Client: A tyrosine on one of the target's strands stands out, with two glutamates and two phenylalanines of my 63-residue minibinder gathered around it. The target is an Immunity MXAN-0049 protein domain-containing protein from Gimesia.

Target sequence: MRHIAMLIPTDSDSTPSIDEDKSQIEWDKLNINYWIYGSGPVSPDISPNQIAVVNHPDATNWDFYFISNAWGIFSEKLTELVRPYCTGIFDFWPCTLNGAKYFIPRKIGEIDCLDKKLSQEVRYGENVGYSSFVFLEDKLPKSGIFTIPEEDNIFATADVARHILAEKLNGIEIYNAAGNRKTYENIDWDPLW

Starting binder: MELKKLLEILEEPLEEAGEEKIKSMTDEELEEFIFAILYKILPRYSKVILFWYVEDVVEYLRS

Modelled complex:
Amino acid sequence: MRHIAMLIPTDSDSTPSIDEDKSQIEWDKLNINYWIYGSGPVSPDISPNQIAVVNHPDATNWDFYFISNAWGIFSEKLTELVRPYCTGIFDFWPCTLNGAKYFIPRKIGEIDCLDKKLSQEVRYGENVGYSSFVFLEDKLPKSGIFTIPEEDNIFATADVARHILAEKLNGIEIYNAAGNRKTYENIDWDPLW
Amino acid sequence: MELKKLLEILEEPLEEAGEEKIKSMTDEELEEFIFAILYKILPRYSKVILFWYVEDVVEYLRS
Repeated sequence: MRHIAMLIPTDSDSTPSIDEDKSQIEWDKLNINYWIYGSGPVSPDISPNQIAVVNHPDATNWDFYFISNAWGIFSEKLTELVRPYCTGIFDFWPCTLNGAKYFIPRKIGEIDCLDKKLSQEVRYGENVGYSSFVFLEDKLPKSGIFTIPEEDNIFATADVARHILAEKLNGIEIYNAAGNRKTYENIDWDPLW
Repeated sequence: MELKKLLEILEEPLEEAGEEKIKSMTDEELEEFIFAILYKILPRYSKVILFWYVEDVVEYLRS
């Protein structure tokens, strides 16, 4: 079984997040529905000067600024690290945050790769979700970042997760997608499969 | 989100339900009750994260 990571923005009471009221981001021209979902091309008249503002004045130099637990604004460092692995899944639109270059990830694709039989389903009335994610190995990318139709979380193959961990970025947490709330650093990294 | 903040969010709904009703719920009933509240109040959170929060809250309430 291949190890897959789930990428979660850090979310605590002191964690900086985007102040949508003060930010100058043209969400409608980015064609983003429900956070990261791109539903069409970016409008050609979109301003080149998208501006993000954070709500916590003491937090600087974060690599993943929280908007939701599945989505946020990426530093240039994080974007450049992951961009080679996001082909067909995300494109990235530039913005400015604290005078520095940041990026808005737009979901443009997904991979239908969840093993619904081996994944742990949770059902509360009509609400169905998963507490543990197991994937169909023949449908996984060899190396990549992806999303699935069932959830809006961001998943990564083990090699990509290791690259992210090695950079010691701020504001991103990595979990075992198949584990019960375990961070990825507690997973056996043996890559035999 | 930390447990203390979750409990603040849930304070009014839990008071409205009442202590005796909550004690009479099975763990599964309580989990569904808490999830329904959090799902409405925290629409920007994915279900897997809300399941984590439900687990934390139920563990606290049953301790």

Consultant: That is the target's Tyr124. Every structure and binding effect we discuss is inferred by computation, not observed.

Client: My swaps are always in the binder, and the partners I name are the target's. Take E31F/Y39H/K47P/Y53N. Glu31 hydrogen-bonds to Tyr124, Tyr39 rests on Asn127, Lys47 bonds to the Val128 backbone, and Tyr53 grazes Asp11 and Arg181.

Consultant: The predicted effect is strongly negative, and no reliable complex emerges. Proline may disturb the start of the binder's fourth helix, though any of the swaps could contribute.

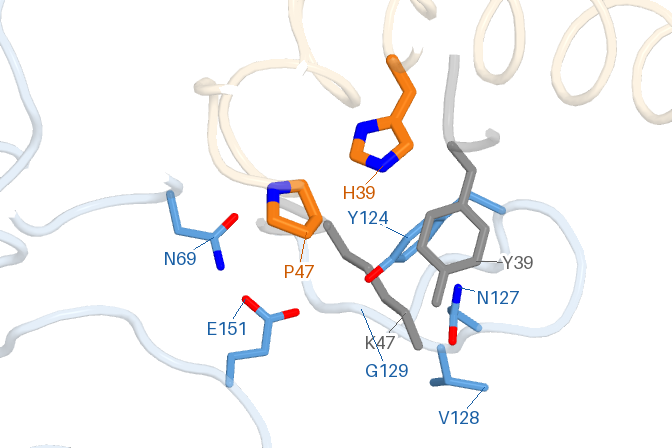
K47P and Y39H, with old side chains gray and new ones orange, near target Tyr124, Asn127 and Val128 in blue. In every panel, a dashed line is a polar contact in that particular model; a bond that most other predictions lack is treated as absent in the text.

Client: What about E31S alone? Glu31 lies against Tyr124 as well as bonding to it.

Consultant: Predicted binding is essentially unchanged, so the starting design remains our reference, the best so far. Serine keeps the contact without the hydrogen bond, suggesting that bond is worth little.

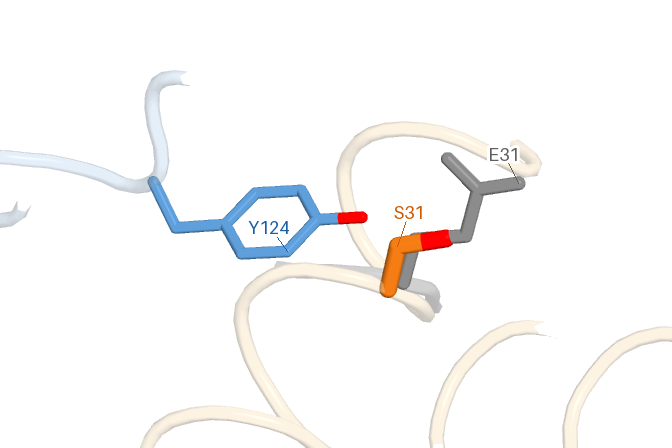
E31S beside target Tyr124.

Client: And S46L/K47R/V48W/I49W? Ser46 bonds to Asn153 and Lys47 to Val128, while Val48 sits against Met6 and Phe133, and Ile49 against Ile8.

Consultant: This mutant is expected to reduce affinity sharply. It cannot be placed with confidence, perhaps because adjacent tryptophans overfill a space that suits smaller side chains.

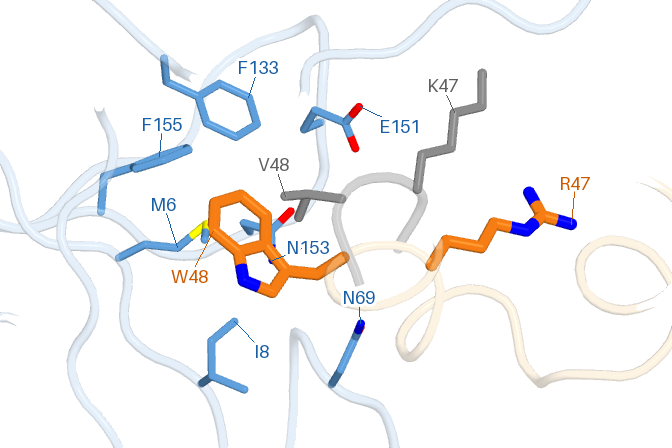
V48W and K47R laid onto the reference pose, near target Met6, Ile8, Phe133 and Glu151.

Client: How does E31D/E32I/F35M/S46H fare? Glu31, Glu32 and Phe35 all touch Tyr124. Glu32 also bonds to the Gly125 backbone, Phe35 meets Asn127, and Ser46 bonds to Asn153.

Consultant: It is predicted to impair binding severely, leaving no trustworthy arrangement. Histidine may crowd the serine's site, or the ring of binder Phe35 may be missed.

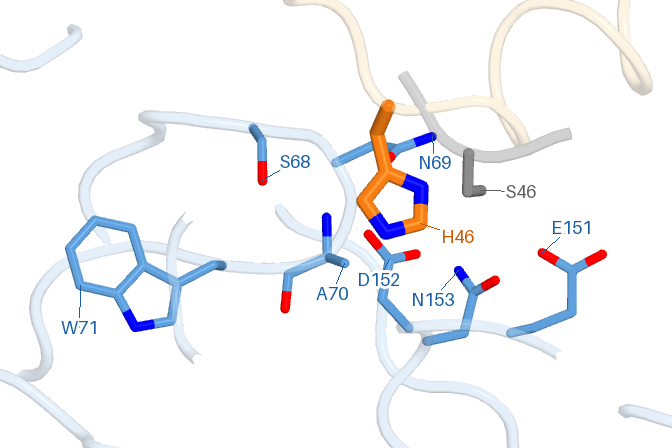
S46H laid onto the reference pose, near target Asn69, Asp152 and Asn153.

Client: Consider I49M, where the isoleucine leans on Ile8.

Consultant: The predicted effect is positive, and this becomes the reference. Met49 keeps target Ile8 and also reaches Asp11. Its longer, unbranched chain probably follows this surface more easily.

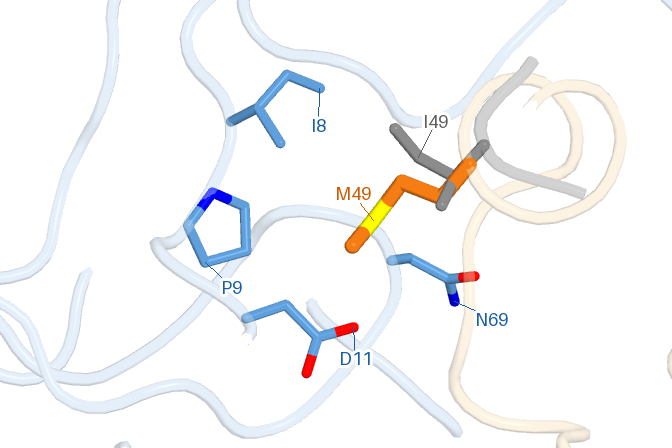
I49M with target Ile8, Pro9 and Asp11.

Client: On that background, what about E32Q/F35Y/F51M/Y53A? Glu32 and Phe35 flank Tyr124, Phe51 spans Val122, Tyr124 and Gly129 through Ser131, and Tyr53 now bonds to Asp11.

Consultant: That is expected to reduce affinity, so the reference stands. Gln32 and Tyr35 keep their partners, but Met51 loses target Val122 and Gly129, Ala53 loses Asp11, and Met49 leaves Ile8. These losses seem to outweigh gains such as a salt bridge from binder Glu55 to target Arg181.

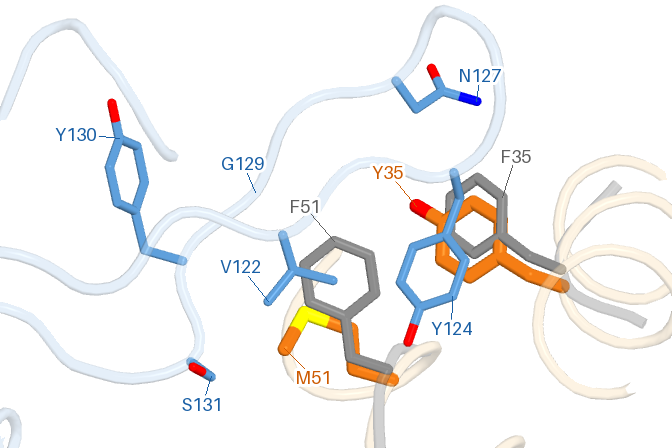
F51M and F35Y near target Val122, Tyr124, Asn127 and Ser131.

Client: And E31Y/Y39H/P43N/W52Q? Glu31 meets Tyr124, Tyr39 meets Asn127, Pro43 brushes Trp35, and Trp52 lies against Ile8, Tyr175 and Arg181.

Consultant: Here the predicted effect is markedly negative. The binder shifts, His39 has no lasting partner, and Gln52 only skims target Glu185. Losing the broad tryptophan ring is a plausible cause, though it isn't tested alone.

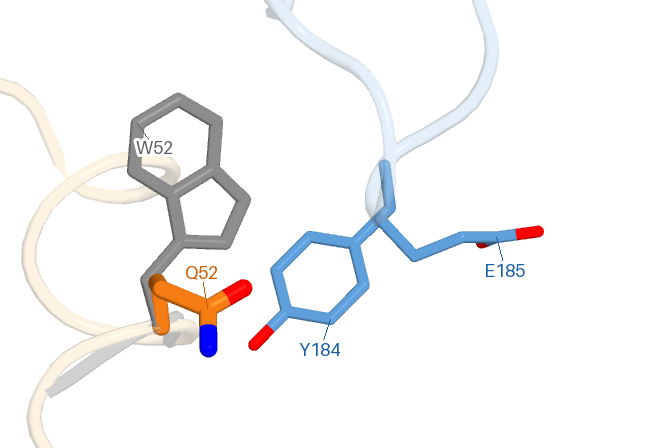
W52Q near target Tyr184 and Glu185, with the old binder laid onto the new pose.

Client: What of E31Q/E32H/V48I/V54P? Both glutamates contact Tyr124, Val54 grazes it, and Val48 touches Met6 and Phe133.

Consultant: These swaps are predicted to impair binding greatly, with no dependable complex. Proline lacks the backbone NH that a helix uses for hydrogen bonding, so I suspect damage to the fourth helix.

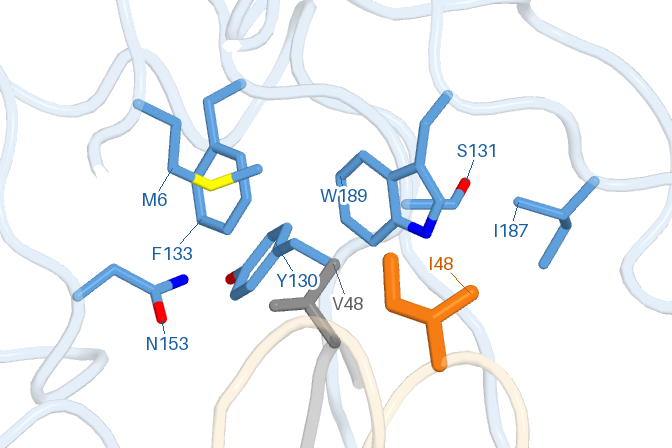
V48I near target Met6, Ser131 and Phe133.

Client: Take E32R/Y45T/V48I/F51L. Glu32 contacts Tyr124 and Gly125, Tyr45 bonds to Asp11 and touches Phe66, Val48 meets Met6 and Phe133, and Phe51 covers the strands around Tyr124.

Consultant: The combination is expected to reduce affinity. Thr45 loses both partners, Leu51 covers less surface, Arg32 drops the bond to target Gly125, and Ile48 moves to target Ser131. The smaller side chains at 45 and 51 may be responsible.

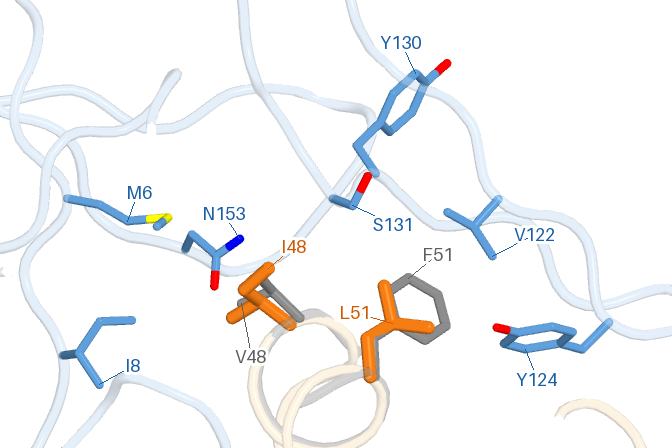
F51L and V48I near target Met6, Val122, Tyr124 and Ser131.

Client: How about M1Y/E2N/R44I/V48I? Met1 bonds through its backbone to Asp11, Glu2 touches Asp13, and Val48 meets Met6 and Phe133. Arg44 forms a salt bridge with Glu20 and contacts Ser68 and Asn69.

Consultant: The predicted effect is heavily negative. Without a credible placement, there are no contacts to explain why.

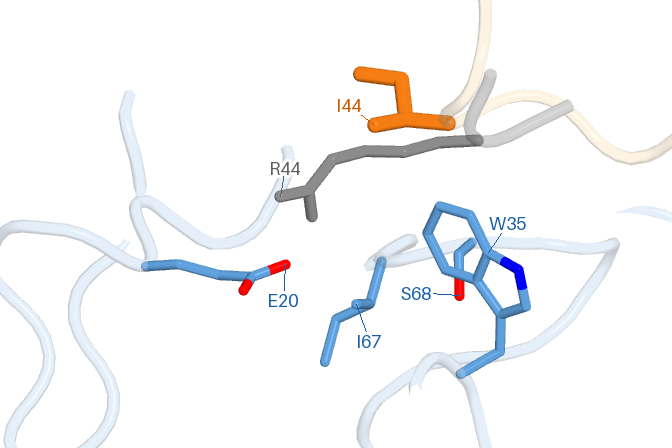
R44I laid onto the reference pose, near target Glu20, Trp35 and Ser68.

Client: And F51H by itself? Phe51 rests on Val122, Tyr124 and Gly129 through Ser131.

Consultant: Expected affinity stays level, and the reference keeps phenylalanine. His51 retains target Val122 and Ser131 and hydrogen-bonds to Tyr124, which may offset its smaller footprint and the bonds lost elsewhere.

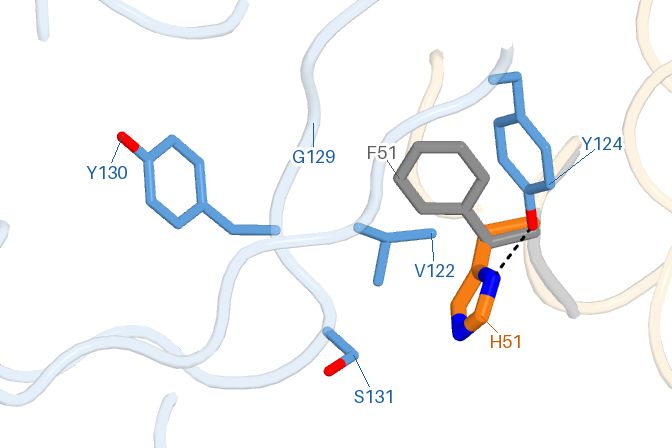
F51H with target Val122, Tyr124 and Ser131.

Client: What about F35V/R44M/Y45S/K47L? Phe35 touches Tyr124 and Asn127, Arg44 pairs with Glu20, Tyr45 meets Asp11 and Phe66, and Lys47 bonds to Val128.

Consultant: This is predicted to impair binding drastically, and the binder's position becomes uncertain. Replacing two aromatic rings with small side chains probably removes too much contact surface.

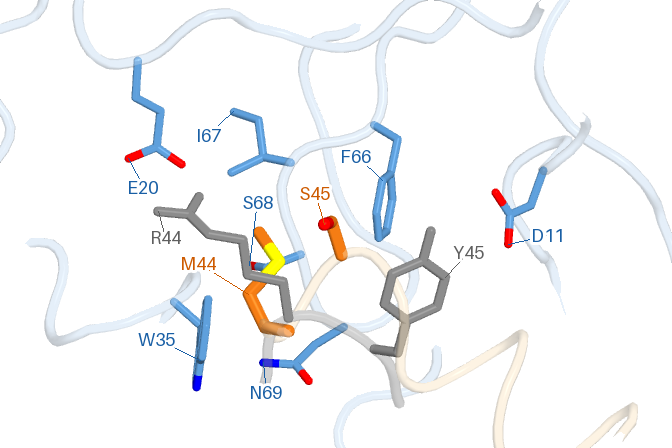
R44M and Y45S laid onto the reference pose, near target Asp11, Glu20 and Phe66.

Client: Consider M1V/Y45H/V48A/M49Y. Met1, Tyr45 and Met49 all contact Asp11. Tyr45 also meets Phe66, Met49 meets Ile8, and Val48 touches Met6 and Phe133.

Consultant: It is expected to reduce affinity steeply, with no convincing complex. Alanine might leave a gap while tyrosine crowds the neighboring site, but the effects can't be separated.

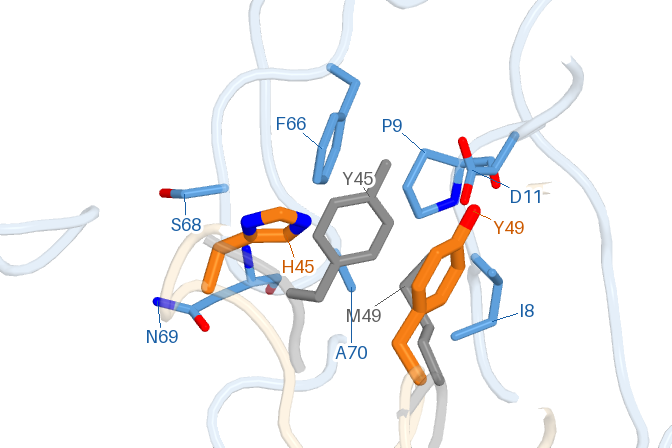
Y45H and M49Y laid onto the reference pose, near target Ile8, Asp11 and Phe66.

Client: And R44Y/Y45H/V48Y/W52Q? Arg44 pairs with Glu20, Tyr45 bonds to Asp11, Val48 sits on Met6 and Phe133, and Trp52 on Ile8, Tyr175 and Arg181.

Consultant: A large negative effect is predicted, and no reliable arrangement appears. An aromatic at 48 and the loss of Trp52 each recur from earlier poor mutants, making both suspects.

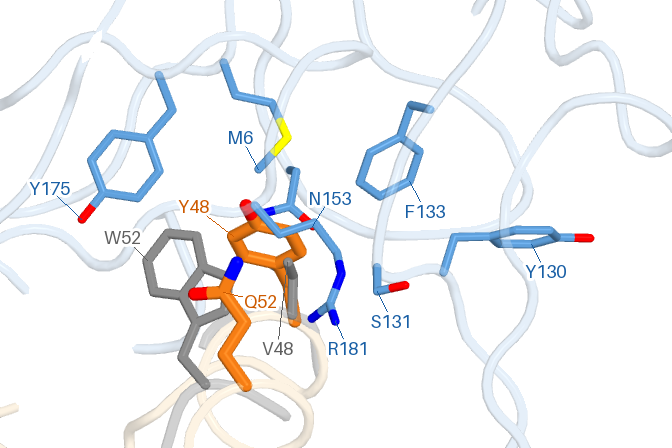
V48Y and W52Q near target Met6, Phe133, Tyr175 and Arg181.

Client: How does E32V/R44N/V48I/F51H compare? Glu32 bonds to Gly125, Arg44 pairs with Glu20, Val48 meets Met6 and Phe133, and Phe51 covers the Tyr124 patch.

Consultant: The predicted effect is neutral, so the reference still carries only I49M. Val32 touches target Tyr124, His51 bonds to it, and Ile48 meets target Met6 and Ser131. Asn44 loses the salt bridge but keeps a backbone bond to target Asn69, suggesting the positive charge is dispensable.

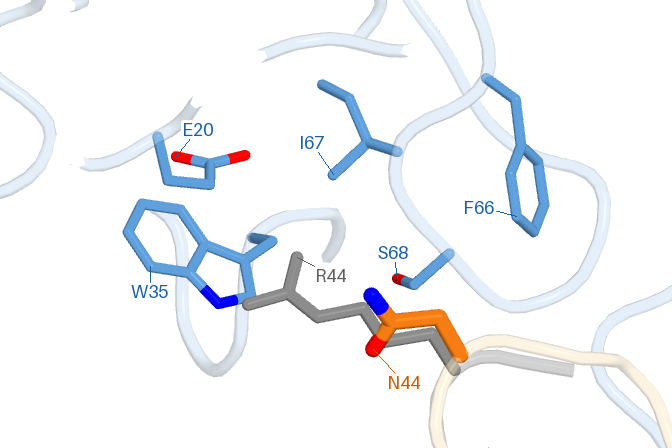
R44N near target Glu20, Phe66 and Ser68.

Client: Take K4R/K47F/V48I/F51Y. Lys4 has no lasting partner, Lys47 bonds to the Val128 backbone, Val48 touches Met6 and Phe133, and Phe51 covers the Tyr124 patch.

Consultant: This mutant is predicted to improve binding and becomes the reference. Phe47 spreads over target Val122, Tyr124 and Asn127 through Gly129, while Arg4 forms a salt bridge with target Asp13. Ile48 meets target Met6 and Ser131, and Tyr51 keeps Val122, Tyr124 and Ser131. The new ring at 47 likely helps by burying more surface, though no mutant isolates it.

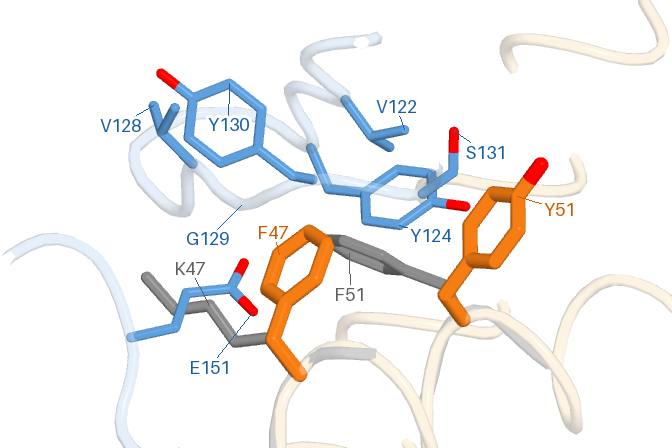
K47F and F51Y near target Val122, Tyr124, Val128 and Ser131.

Client: From there, what about E2G/R44D/Y45R/Y51H? Glu2 lies near the like-charged Asp13, Arg44 contacts Phe66 through Asn69, Tyr45 bonds to Asp11, and Tyr51 touches Val122, Tyr124 and Ser131.

Consultant: These swaps are expected to enhance affinity, and all enter the reference. Arg45 forms a salt bridge with target Asp11 and rests on Phe66. Asp44 keeps target Phe66 and the Asn69 backbone bond, His51 bonds to target Tyr124, and Gly2 removes an acid beside Asp13. Better charge matching with that acidic target loop is a reasonable explanation.

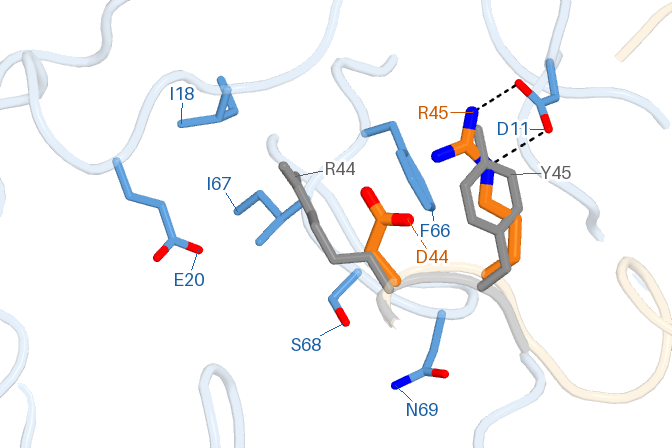
R44D and Y45R near target Asp11, Glu20, Phe66 and Asn69.

Client: And E32V alone? Glu32 now lies against Tyr124 and Gly125.

Consultant: No appreciable change in affinity is predicted, so the reference keeps glutamate. Valine still touches target Tyr124, which may be all this position needs.

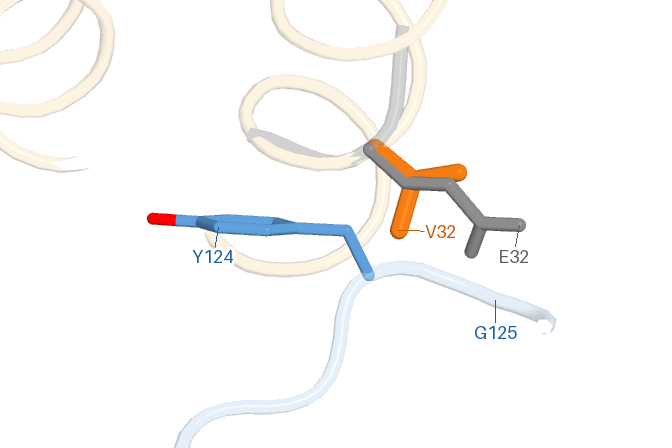
E32V beside target Tyr124 and Gly125.

Client: Which design is best overall?

Consultant: The current reference, E2G/K4R/R44D/Y45R/K47F/V48I/I49M/F51H relative to the start. Together these swaps are predicted to improve binding greatly, and the interface is modelled with confidence.

Final binder: MGLRKLLEILEEPLEEAGEEKIKSMTDEELEEFIFAILYKILPDRSFIMLHWYVEDVVEYLRS

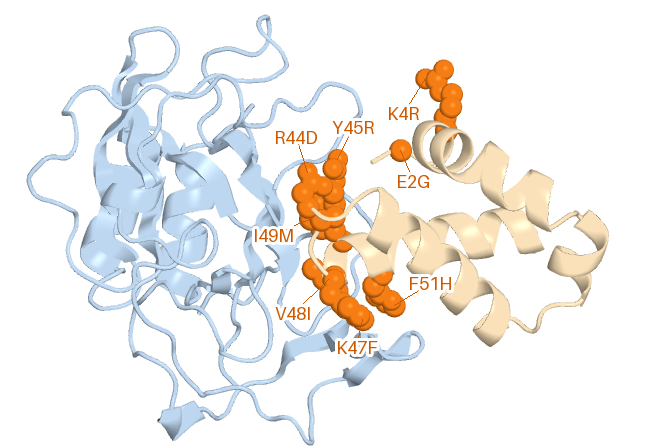
The final complex, with the target pale blue, the binder pale orange and side chains that differ from the start as orange spheres.

Client: So what does this target want from a binder?

Consultant: The predictions favor rings around target Tyr124 and its neighboring strand residues: binder Phe35, Phe47, and phenylalanine, tyrosine or histidine at 51. Toward target Met6, Ile8 and Arg181, they favor valine or isoleucine at 48, methionine at 49 and a retained Trp52, with Asp56 pairing with that arginine. Near target Asp11 and Asp13, they favor arginine at 45 and no acid at 2. Binder position 44 can keep its backbone bond with several polar side chains, while 31 tolerates serine and 32 valine.

They argue against proline in the fourth helix, aromatics at 48 or 49, and small side chains at 45. Among the gains only I49M is isolated, so most of these preferences are inferences from combined swaps.